# Shaping a nanobody against a VapC toxin

One leucine, set in a helix of the target, lies at the centre of this site. The target is a type II toxin-antitoxin system VapC family toxin from an Alphaproteobacteria bacterium, possibly just one domain of it, and the binder is a nanobody. All structures and binding effects here are computed, not measured, and may be mistaken.

Target sequence: MNYLLDTHILLSALYDDAQLSSDVRAALTSPDHRFFVSHASLWEISLQQQQGRLDYDPDFYALLERTNLNQLPIDLRHIAGTAALPPMHKDPFDRMLVAQAAAEGMVIVTDDVRLSLYDVPLLRN

Starting nanobody: QVQLVESGGGLVQAGGSLRLSCAASGFDAGTHAMYWYRQAPGKEREWVAAISPSGDYMEYADSVKGRFTISRDNAKNTVYLQMNSLKPEDTAVYYCYVFVNGQYWGQGTQVTVSA

Here is the predicted structure of the unmutated complex.
């Protein structure tokens, strides 16, 4: 199974494992699964840090490189997919994650109930 | 075969209320998010409201927030739109929508709000 972590789940996996559900932890430790982090989530984290909304280790990117998480770059198919989504949810980072998951056949790992309004599979945290 | 049938439209004076129903068949509505859209004459179809499969989360277009309520009864395979404090600008054909391996629209129900 290919999973796409939302930004909150990524930060929990890196810094606060206690926030992860038992199902998500079991999935993260299974050799049968691949986990992805979107460049959209990395951009969102960078913006939150610049805005003073997130205090994280300057070595965050080095920490990320030491994990088994696969990076998912944004391409034109993903960008075009955001325009096709219903205009329900305004957060551009979440809309990109939905578009990427749909294009790549991934399951989004999230605790955000708002994503249940999109036609993509979820692993709820 | 997936089918959506809207009902409950009609003519109402401004400030009035209507309740629309969308009866779903050919799939389990409780496993899908469902949506209301509307189309006024000469305008593009616009999204109005959405409800999650379980009914625990809903979103609304800014133009209807506080006046419209989407709900569902999964035992009846039915979605509702309660429209209160109706305005002439709400005049449109209202459509129910779902994605089940493809896009499915109902035939629509006319809502006309007179001044």
């Amino acid at each position: 199974m290919n999973y796409l972590l939302d930004t909150h789940i990524l930060l929990s996996a890196l810094y606060d494992d206690a926030q992860l559900s038992s199902d998500v932890r079991a999935a993260l430790t299974s050799p049968d699964h691949r986990f992805f982090v979107s460049h959209a989530s990395l951009w969102e984290i960078s913006l939150q840090q610049q805005q003073g909304r997130l205090d994280y280790d300057p070595d965050f990117y080095a920490l990320l490189e030491r994990t088994n998480l696969n990076q998912l770059p944004i391409d034109l198919r993903h960008i075009a997919g955001t325009a096709a989504l219903p205009p329900m949810h305004k957060d551009p980072f979440d809309r990109m994650l939905v578009a990427q998951a749909a294009a790549e056949g991934m399951v989004i790992v999230t605790d955000d109930v708002r994503l249940s309004l999109y036609d993509v599979p979820l692993l709820r945290n | 075969q997936v089918q959506l049938v809207e009902s409950g439209g009609g003519l109402v004076q401004a400030g009035g209320s209507l309740r629309l129903s969308c009866a779903a068949s050919g799939f389990d509505a409780g496993t899908h998010a469902m949506y209301w859209y509307r189309q006024a004459p000469g305008k593009e179809r616009e999204w109005v409201a959405a409800i999650s499969p379980s009914g625990d989360y809903m979103e609304y277009a800014d133009s209807v927030k506080g006046r419209f309520t989407i709900s569902r009864d999964n035992a009846k395979n039915t979605v509702y739109l309660q429209m209160n404090s109706l305005k002439p600008e709400d005049t449109a054909v209202y459509y129910c929508y779902v994605f089940v391996n493809g896009q499915y629209w109902g035939q629509g129900t006319q809502v006309t709000v007179s001044a």

Numbering runs sequentially along each chain, without an antibody scheme. That leucine is the target's Leu117. The binder's Ala33, Ala50, Tyr57 and Glu59 pack around it, and Tyr35 hydrogen-bonds to its backbone. Nearby, the binder's Trp47 covers the target's Pro87 and Met88. Each variant carries one binder mutation and is compared with the working design, the best so far.

## 1. Tyrosine 57 to serine

Problem: Tyr57, in CDR2, rests against the target's Val113, Arg114 and Leu117. In the model, does serine tighten or loosen the complex?

Solution: It loosens the modelled complex, so tyrosine stays. Serine reaches only Leu117, and the binder's Ala50 and Glu59 lose touch with that leucine, although Ser52 now packs on the target's Ser116. The broad ring probably covers a stretch of helix that a short side chain cannot.

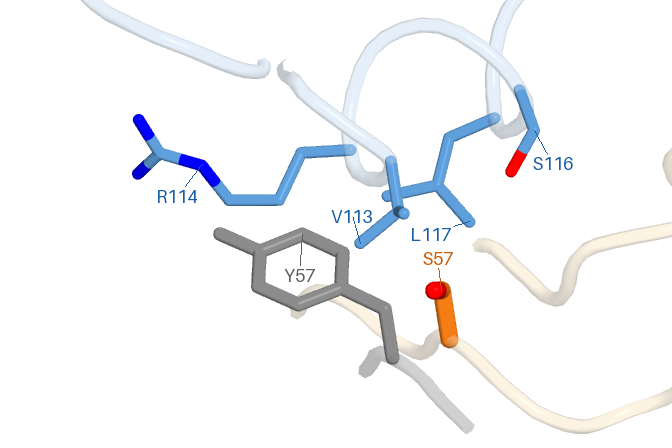
Tyrosine 57 to serine, with the old side chain gray, the new one orange, and the target's Val113, Arg114, Ser116 and Leu117 blue. The close-ups each come from a single predicted structure, whose polar contacts are dashed; only those that persist from model to model count as bonds in the text.

## 2. Glutamine 103 to serine

Problem: Gln103, in CDR3, has no lasting contact with the target. Predict the effect of serine on complex formation.

Solution: Complex formation is predicted to be about the same, and glutamine is kept. Serine makes no steady contact either, which likely explains the indifference.

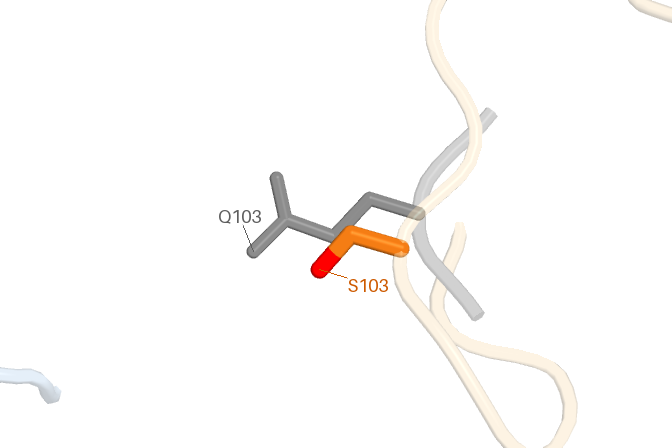
Glutamine 103 to serine, with no target residue near enough to draw.

## 3. Glutamate 59 to leucine

Problem: Glu59, in CDR2, lies against the target's Leu117. Is leucine's predicted effect on affinity enhancing, neutral or detrimental?

Solution: Strongly detrimental, by prediction, and the mutation is dropped. The model cannot place this variant reliably. Pairing two leucines sounds attractive, but glutamate may supply both a stem for packing and a charge that suits the target's nearby Arg114.

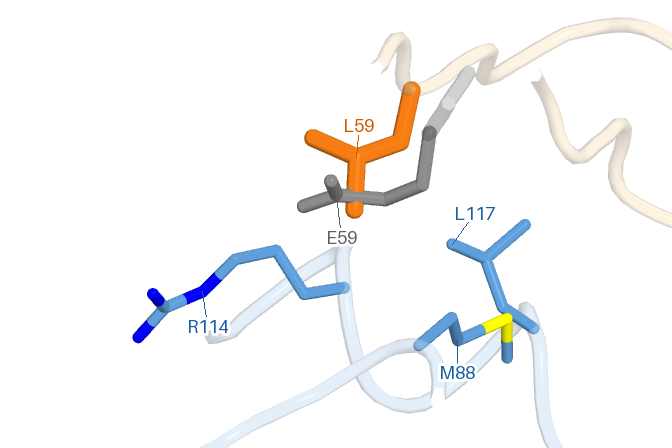
Glutamate 59 to leucine, beside the target's Met88, Arg114 and Leu117.

## 4. Isoleucine 51 to valine

Problem: Ile51, in CDR2, only grazes the target's Leu117. Does valine make the computed complex tighter or looser?

Solution: Neither; the modelled complex is essentially unchanged, and isoleucine remains. Valine grazes Leu117 too, and presumably serves as a similar branched, nonpolar residue.

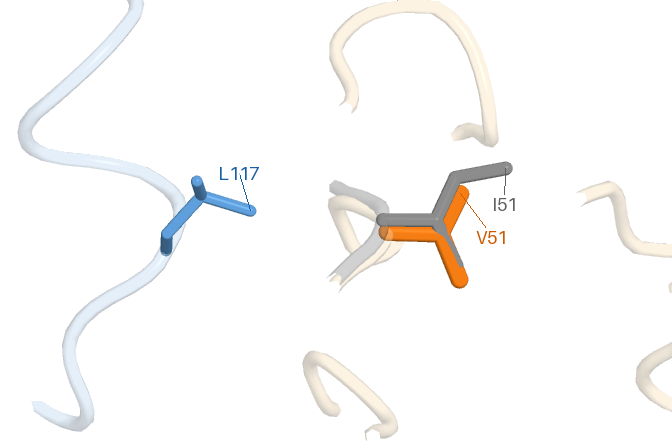
Isoleucine 51 to valine, near the target's Leu117.

## 5. Serine 52 to leucine

Problem: Ser52, in CDR2, brushes the target's Ser116 and Leu117. What do you predict for complex formation with leucine?

Solution: It is predicted to be heavily disfavoured, so serine stays. No dependable binding arrangement emerges. A bulky, greasy side chain may fit poorly beside the polar Ser116.

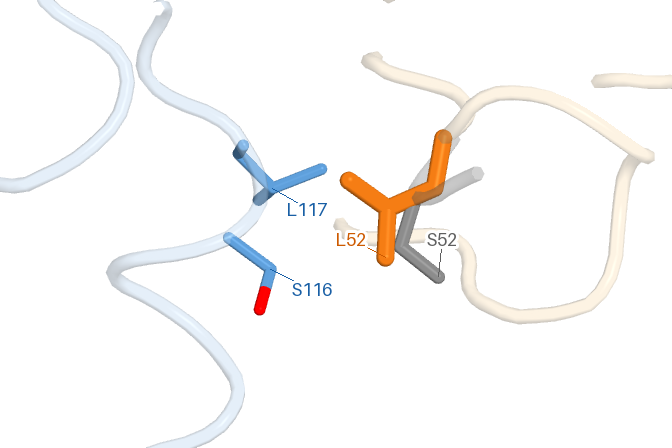
Serine 52 to leucine, beside the target's Ser116 and Leu117.

## 6. Glutamate 59 to glycine

Problem: Glu59 packs against the target's Leu117. Classify glycine's expected effect on affinity: enhancing, neutral or detrimental?

Solution: Detrimental in the model, though less so than leucine, and glutamate is retained. The binder's placement is again uncertain. Both replacements remove the charge, suggesting that it matters, though no observed salt bridge supports this.

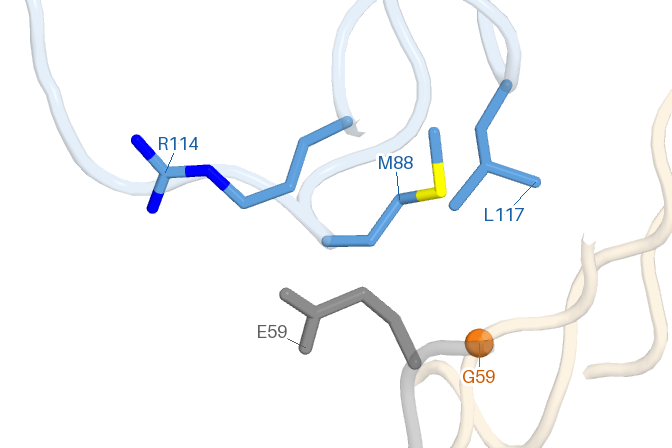
Glutamate 59 to glycine, with the target's Met88, Arg114 and Leu117.

## 7. Serine 52 to histidine

Problem: Ser52 sits lightly against the target's Ser116 and Leu117. Does histidine tighten or loosen the modelled complex?

Solution: It loosens the modelled complex greatly and is discarded. The model settles on no trustworthy arrangement. Histidine can form hydrogen bonds, so polarity alone seems insufficient; its ring may be too large.

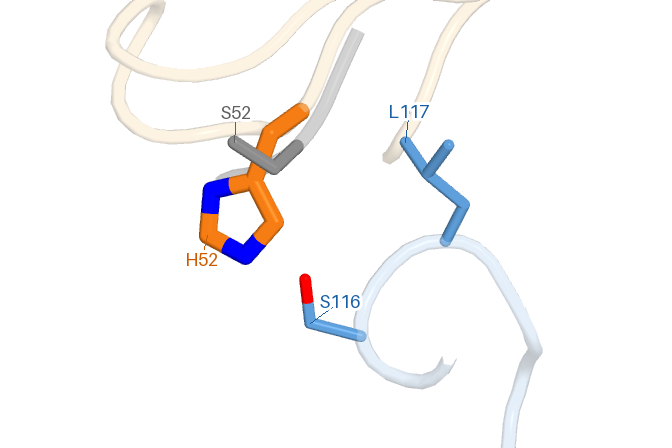
Serine 52 to histidine, next to the target's Ser116 and Leu117.

## 8. Alanine 33 to serine

Problem: Ala33, in CDR1, presses on the target's Leu117. Predict how serine affects complex formation.

Solution: Formation is predicted to be sharply disfavoured, and the working design stands. This variant cannot be positioned with confidence. A hydroxyl against leucine would probably shed its water without gaining a hydrogen-bond partner.

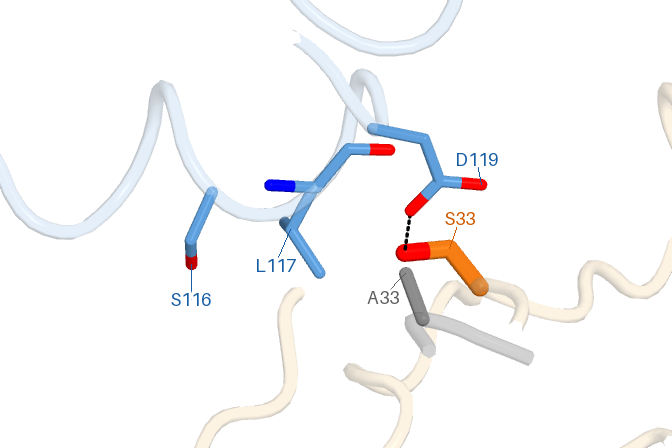
Alanine 33 to serine, among the target's Ser116, Leu117 and Asp119.

## 9. Alanine 33 to proline

Problem: Ala33 meets the target's Leu117 with a single methyl group. Is proline predicted to be enhancing, neutral or detrimental for affinity?

Solution: Enhancing, by prediction, and this variant becomes the working design. Pro33 keeps the Leu117 contact and also packs on the target's Asp119. Its compact ring likely adds nonpolar surface where serine offered a hydroxyl, and may stiffen CDR1.

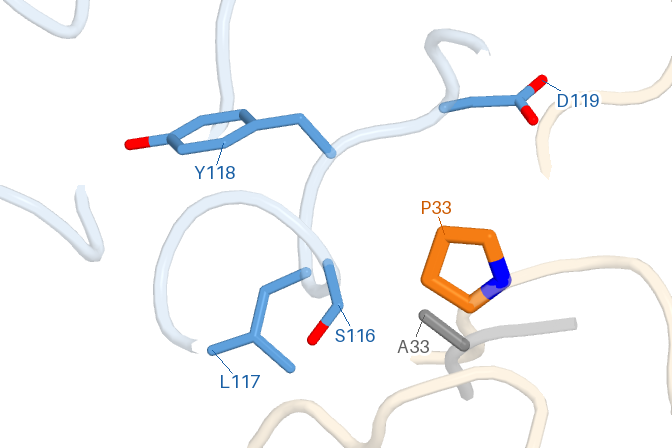
Alanine 33 to proline, with the target's Ser116, Leu117, Tyr118 and Asp119.

## 10. Serine 52 to aspartate

Problem: With Pro33 in place, Ser52 still just skims the target's Ser116 and Leu117. Does aspartate tighten or loosen the computed complex?

Solution: Neither, to any clear degree in the model, so serine remains. Aspartate packs against Ser116 and hydrogen-bonds to it, but the binder's Ala50 loses its Leu117 contact. That loss, or the cost of partly burying a charge, may cancel the gain.

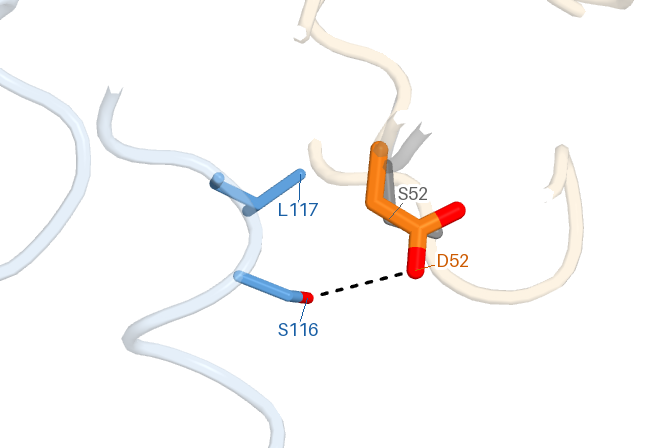
Serine 52 to aspartate, alongside the target's Ser116 and Leu117.

## 11. Serine 52 to asparagine

Problem: Ser52 makes only glancing contact with the target's Ser116 and Leu117. Predict the outcome of asparagine for complex formation.

Solution: Formation is predicted to be favoured, and Asn52 joins Pro33 in the working design. Like aspartate, it packs on Ser116 and forms a hydrogen bond there, but no other contact is lost. A neutral amide probably makes that bond at lower cost.

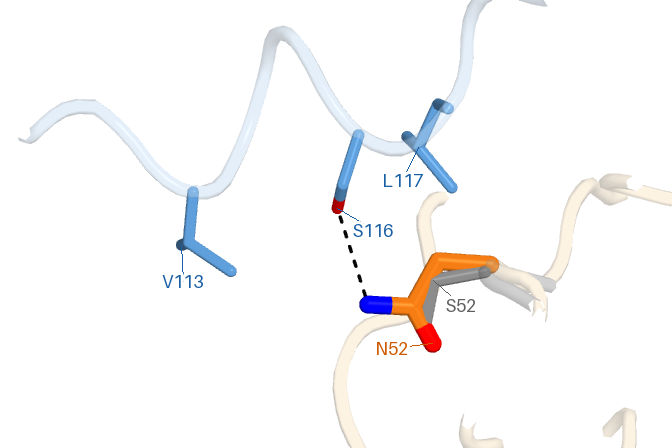
Serine 52 to asparagine, with the target's Val113, Ser116 and Leu117.

## 12. Asparagine 52 to leucine

Problem: Asn52 touches the target's Ser116 and hydrogen-bonds to it. How would you classify leucine's predicted effect on affinity?

Solution: Severely detrimental in the model, so asparagine stays. Once more, leucine leaves the binder without a credible placement. It resembles asparagine in shape but is bulkier and cannot make the side-chain bond, suggesting that this spot needs something compact and polar.

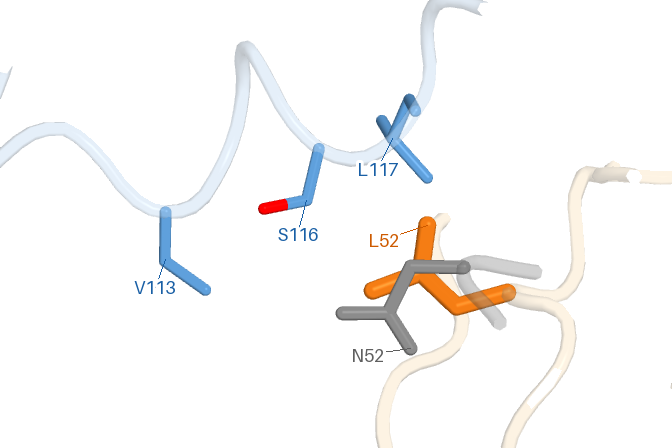
Asparagine 52 to leucine, near the target's Val113, Ser116 and Leu117.

## 13. Phenylalanine 99 to tyrosine

Problem: Phe99, in CDR3, packs on the target's Asp119 in the starting design but now only brushes it. Does tyrosine tighten or loosen the modelled complex?

Solution: Neither; predicted binding is about level, and phenylalanine is kept. Tyrosine also just brushes Asp119, while the binder's Ala50 loses contact with the target's Met88. The added hydroxyl is presumably misplaced for bonding to the aspartate.

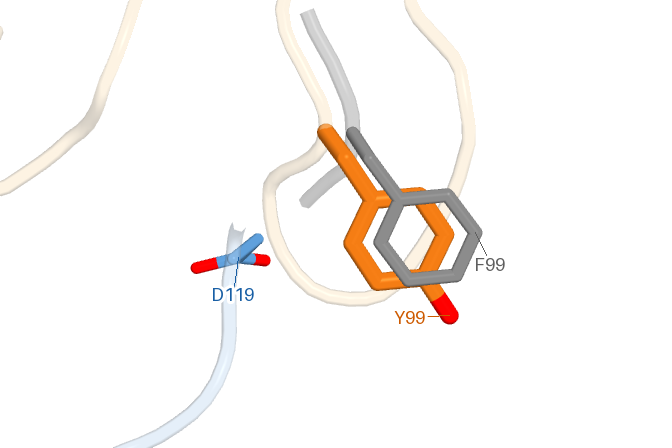
Phenylalanine 99 to tyrosine, beside the target's Asp119.

## 14. Asparagine 101 to glycine

Problem: Asn101, in CDR3, makes no consistent contact with the target. What should glycine do to predicted complex formation?

Solution: It is predicted to leave formation much as it was, and asparagine remains. Glycine does not engage the target either, so there is probably little to gain or lose.

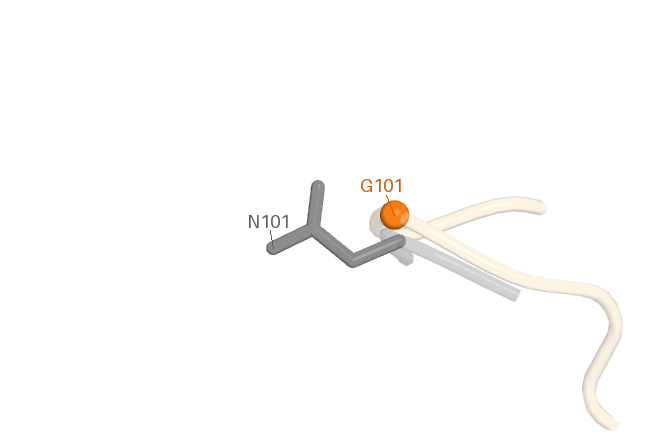
Asparagine 101 to glycine, with no target residue within drawing range.

## 15. Phenylalanine 99 to threonine

Problem: Phe99 lies at the fringe of the target's Asp119. Classify threonine's expected effect on affinity: enhancing, neutral or detrimental?

Solution: Enhancing, as computed, and Thr99 enters the working design. It hydrogen-bonds to Asp119, and the binder's His32 now packs on that aspartate as well. A hydroxyl on a short side chain seems to meet the acid where tyrosine's does not, and removing the ring may let CDR1 approach.

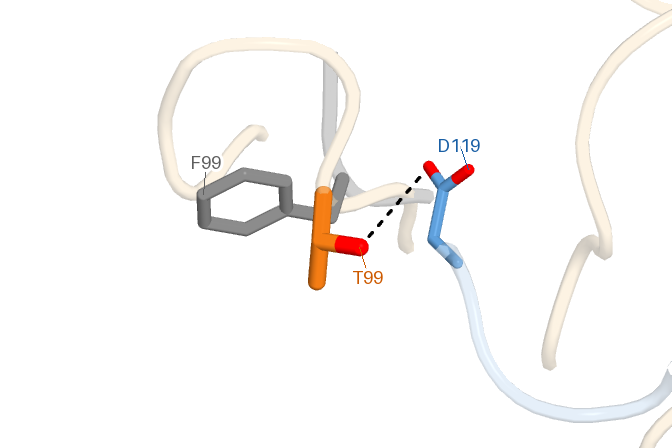
Phenylalanine 99 to threonine, next to the target's Asp119.

## 16. Isoleucine 51 to histidine

Problem: Ile51 is still in faint contact with the target's Leu117. In the model, does histidine tighten or loosen the complex?

Solution: It loosens the modelled complex, so isoleucine stays. Histidine touches Leu117 just as faintly, and the binder's Tyr37 even gains contact with the target's Pro87, so contacts do not explain the decline. Since valine is tolerated, a branched nonpolar residue may be needed to support CDR2.

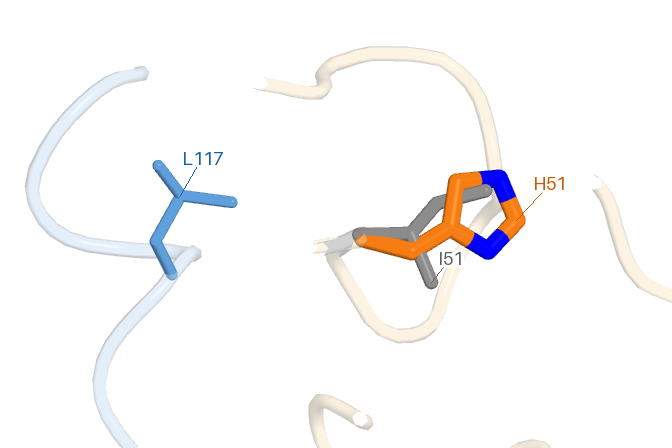
Isoleucine 51 to histidine, close to the target's Leu117.

## What this target wants

The best design carries alanine 33 to proline, serine 52 to asparagine and phenylalanine 99 to threonine. It is predicted to bind far better than the starting nanobody, with a confidently modelled interface.

Final nanobody: QVQLVESGGGLVQAGGSLRLSCAASGFDAGTHPMYWYRQAPGKEREWVAAINPSGDYMEYADSVKGRFTISRDNAKNTVYLQMNSLKPEDTAVYYCYVTVNGQYWGQGTQVTVSA

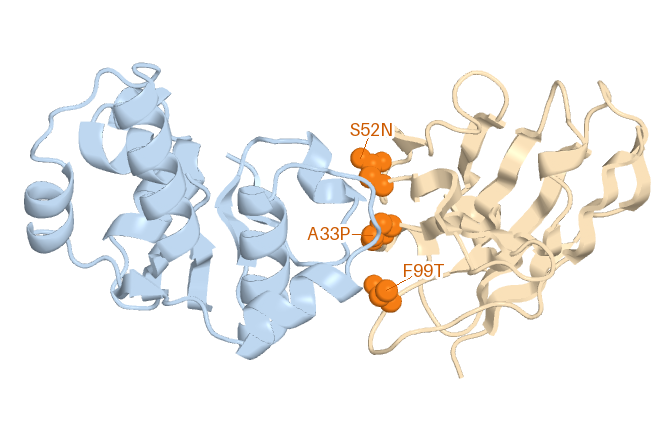
The whole final complex, with the target pale blue, the binder pale orange, and side chains that differ from the start as orange spheres.

The predictions favour close packing around the target's Leu117. On the binder, that means compact, nonpolar Pro33, which now also meets the target's Tyr118 and Asp119, the broad Tyr57 ring across the helix, and Glu59 alongside. The binder's Tyr35 and Trp47, never varied, cover the target's loop from Pro86 to Met88, with Tyr35 also bonding to the Leu117 backbone.

Around that centre, the predictions favour short, neutral polar side chains: the binder's Asn52 for the target's Ser116, and Thr99 for Asp119, which the binder's His32 also hydrogen-bonds in the final model.

They disfavour serine at binder positions 33 and 57, leucine or histidine at 52, leucine or glycine at 59, and histidine at 51. The mutations tried at 101 and 103, away from the target, make little predicted difference.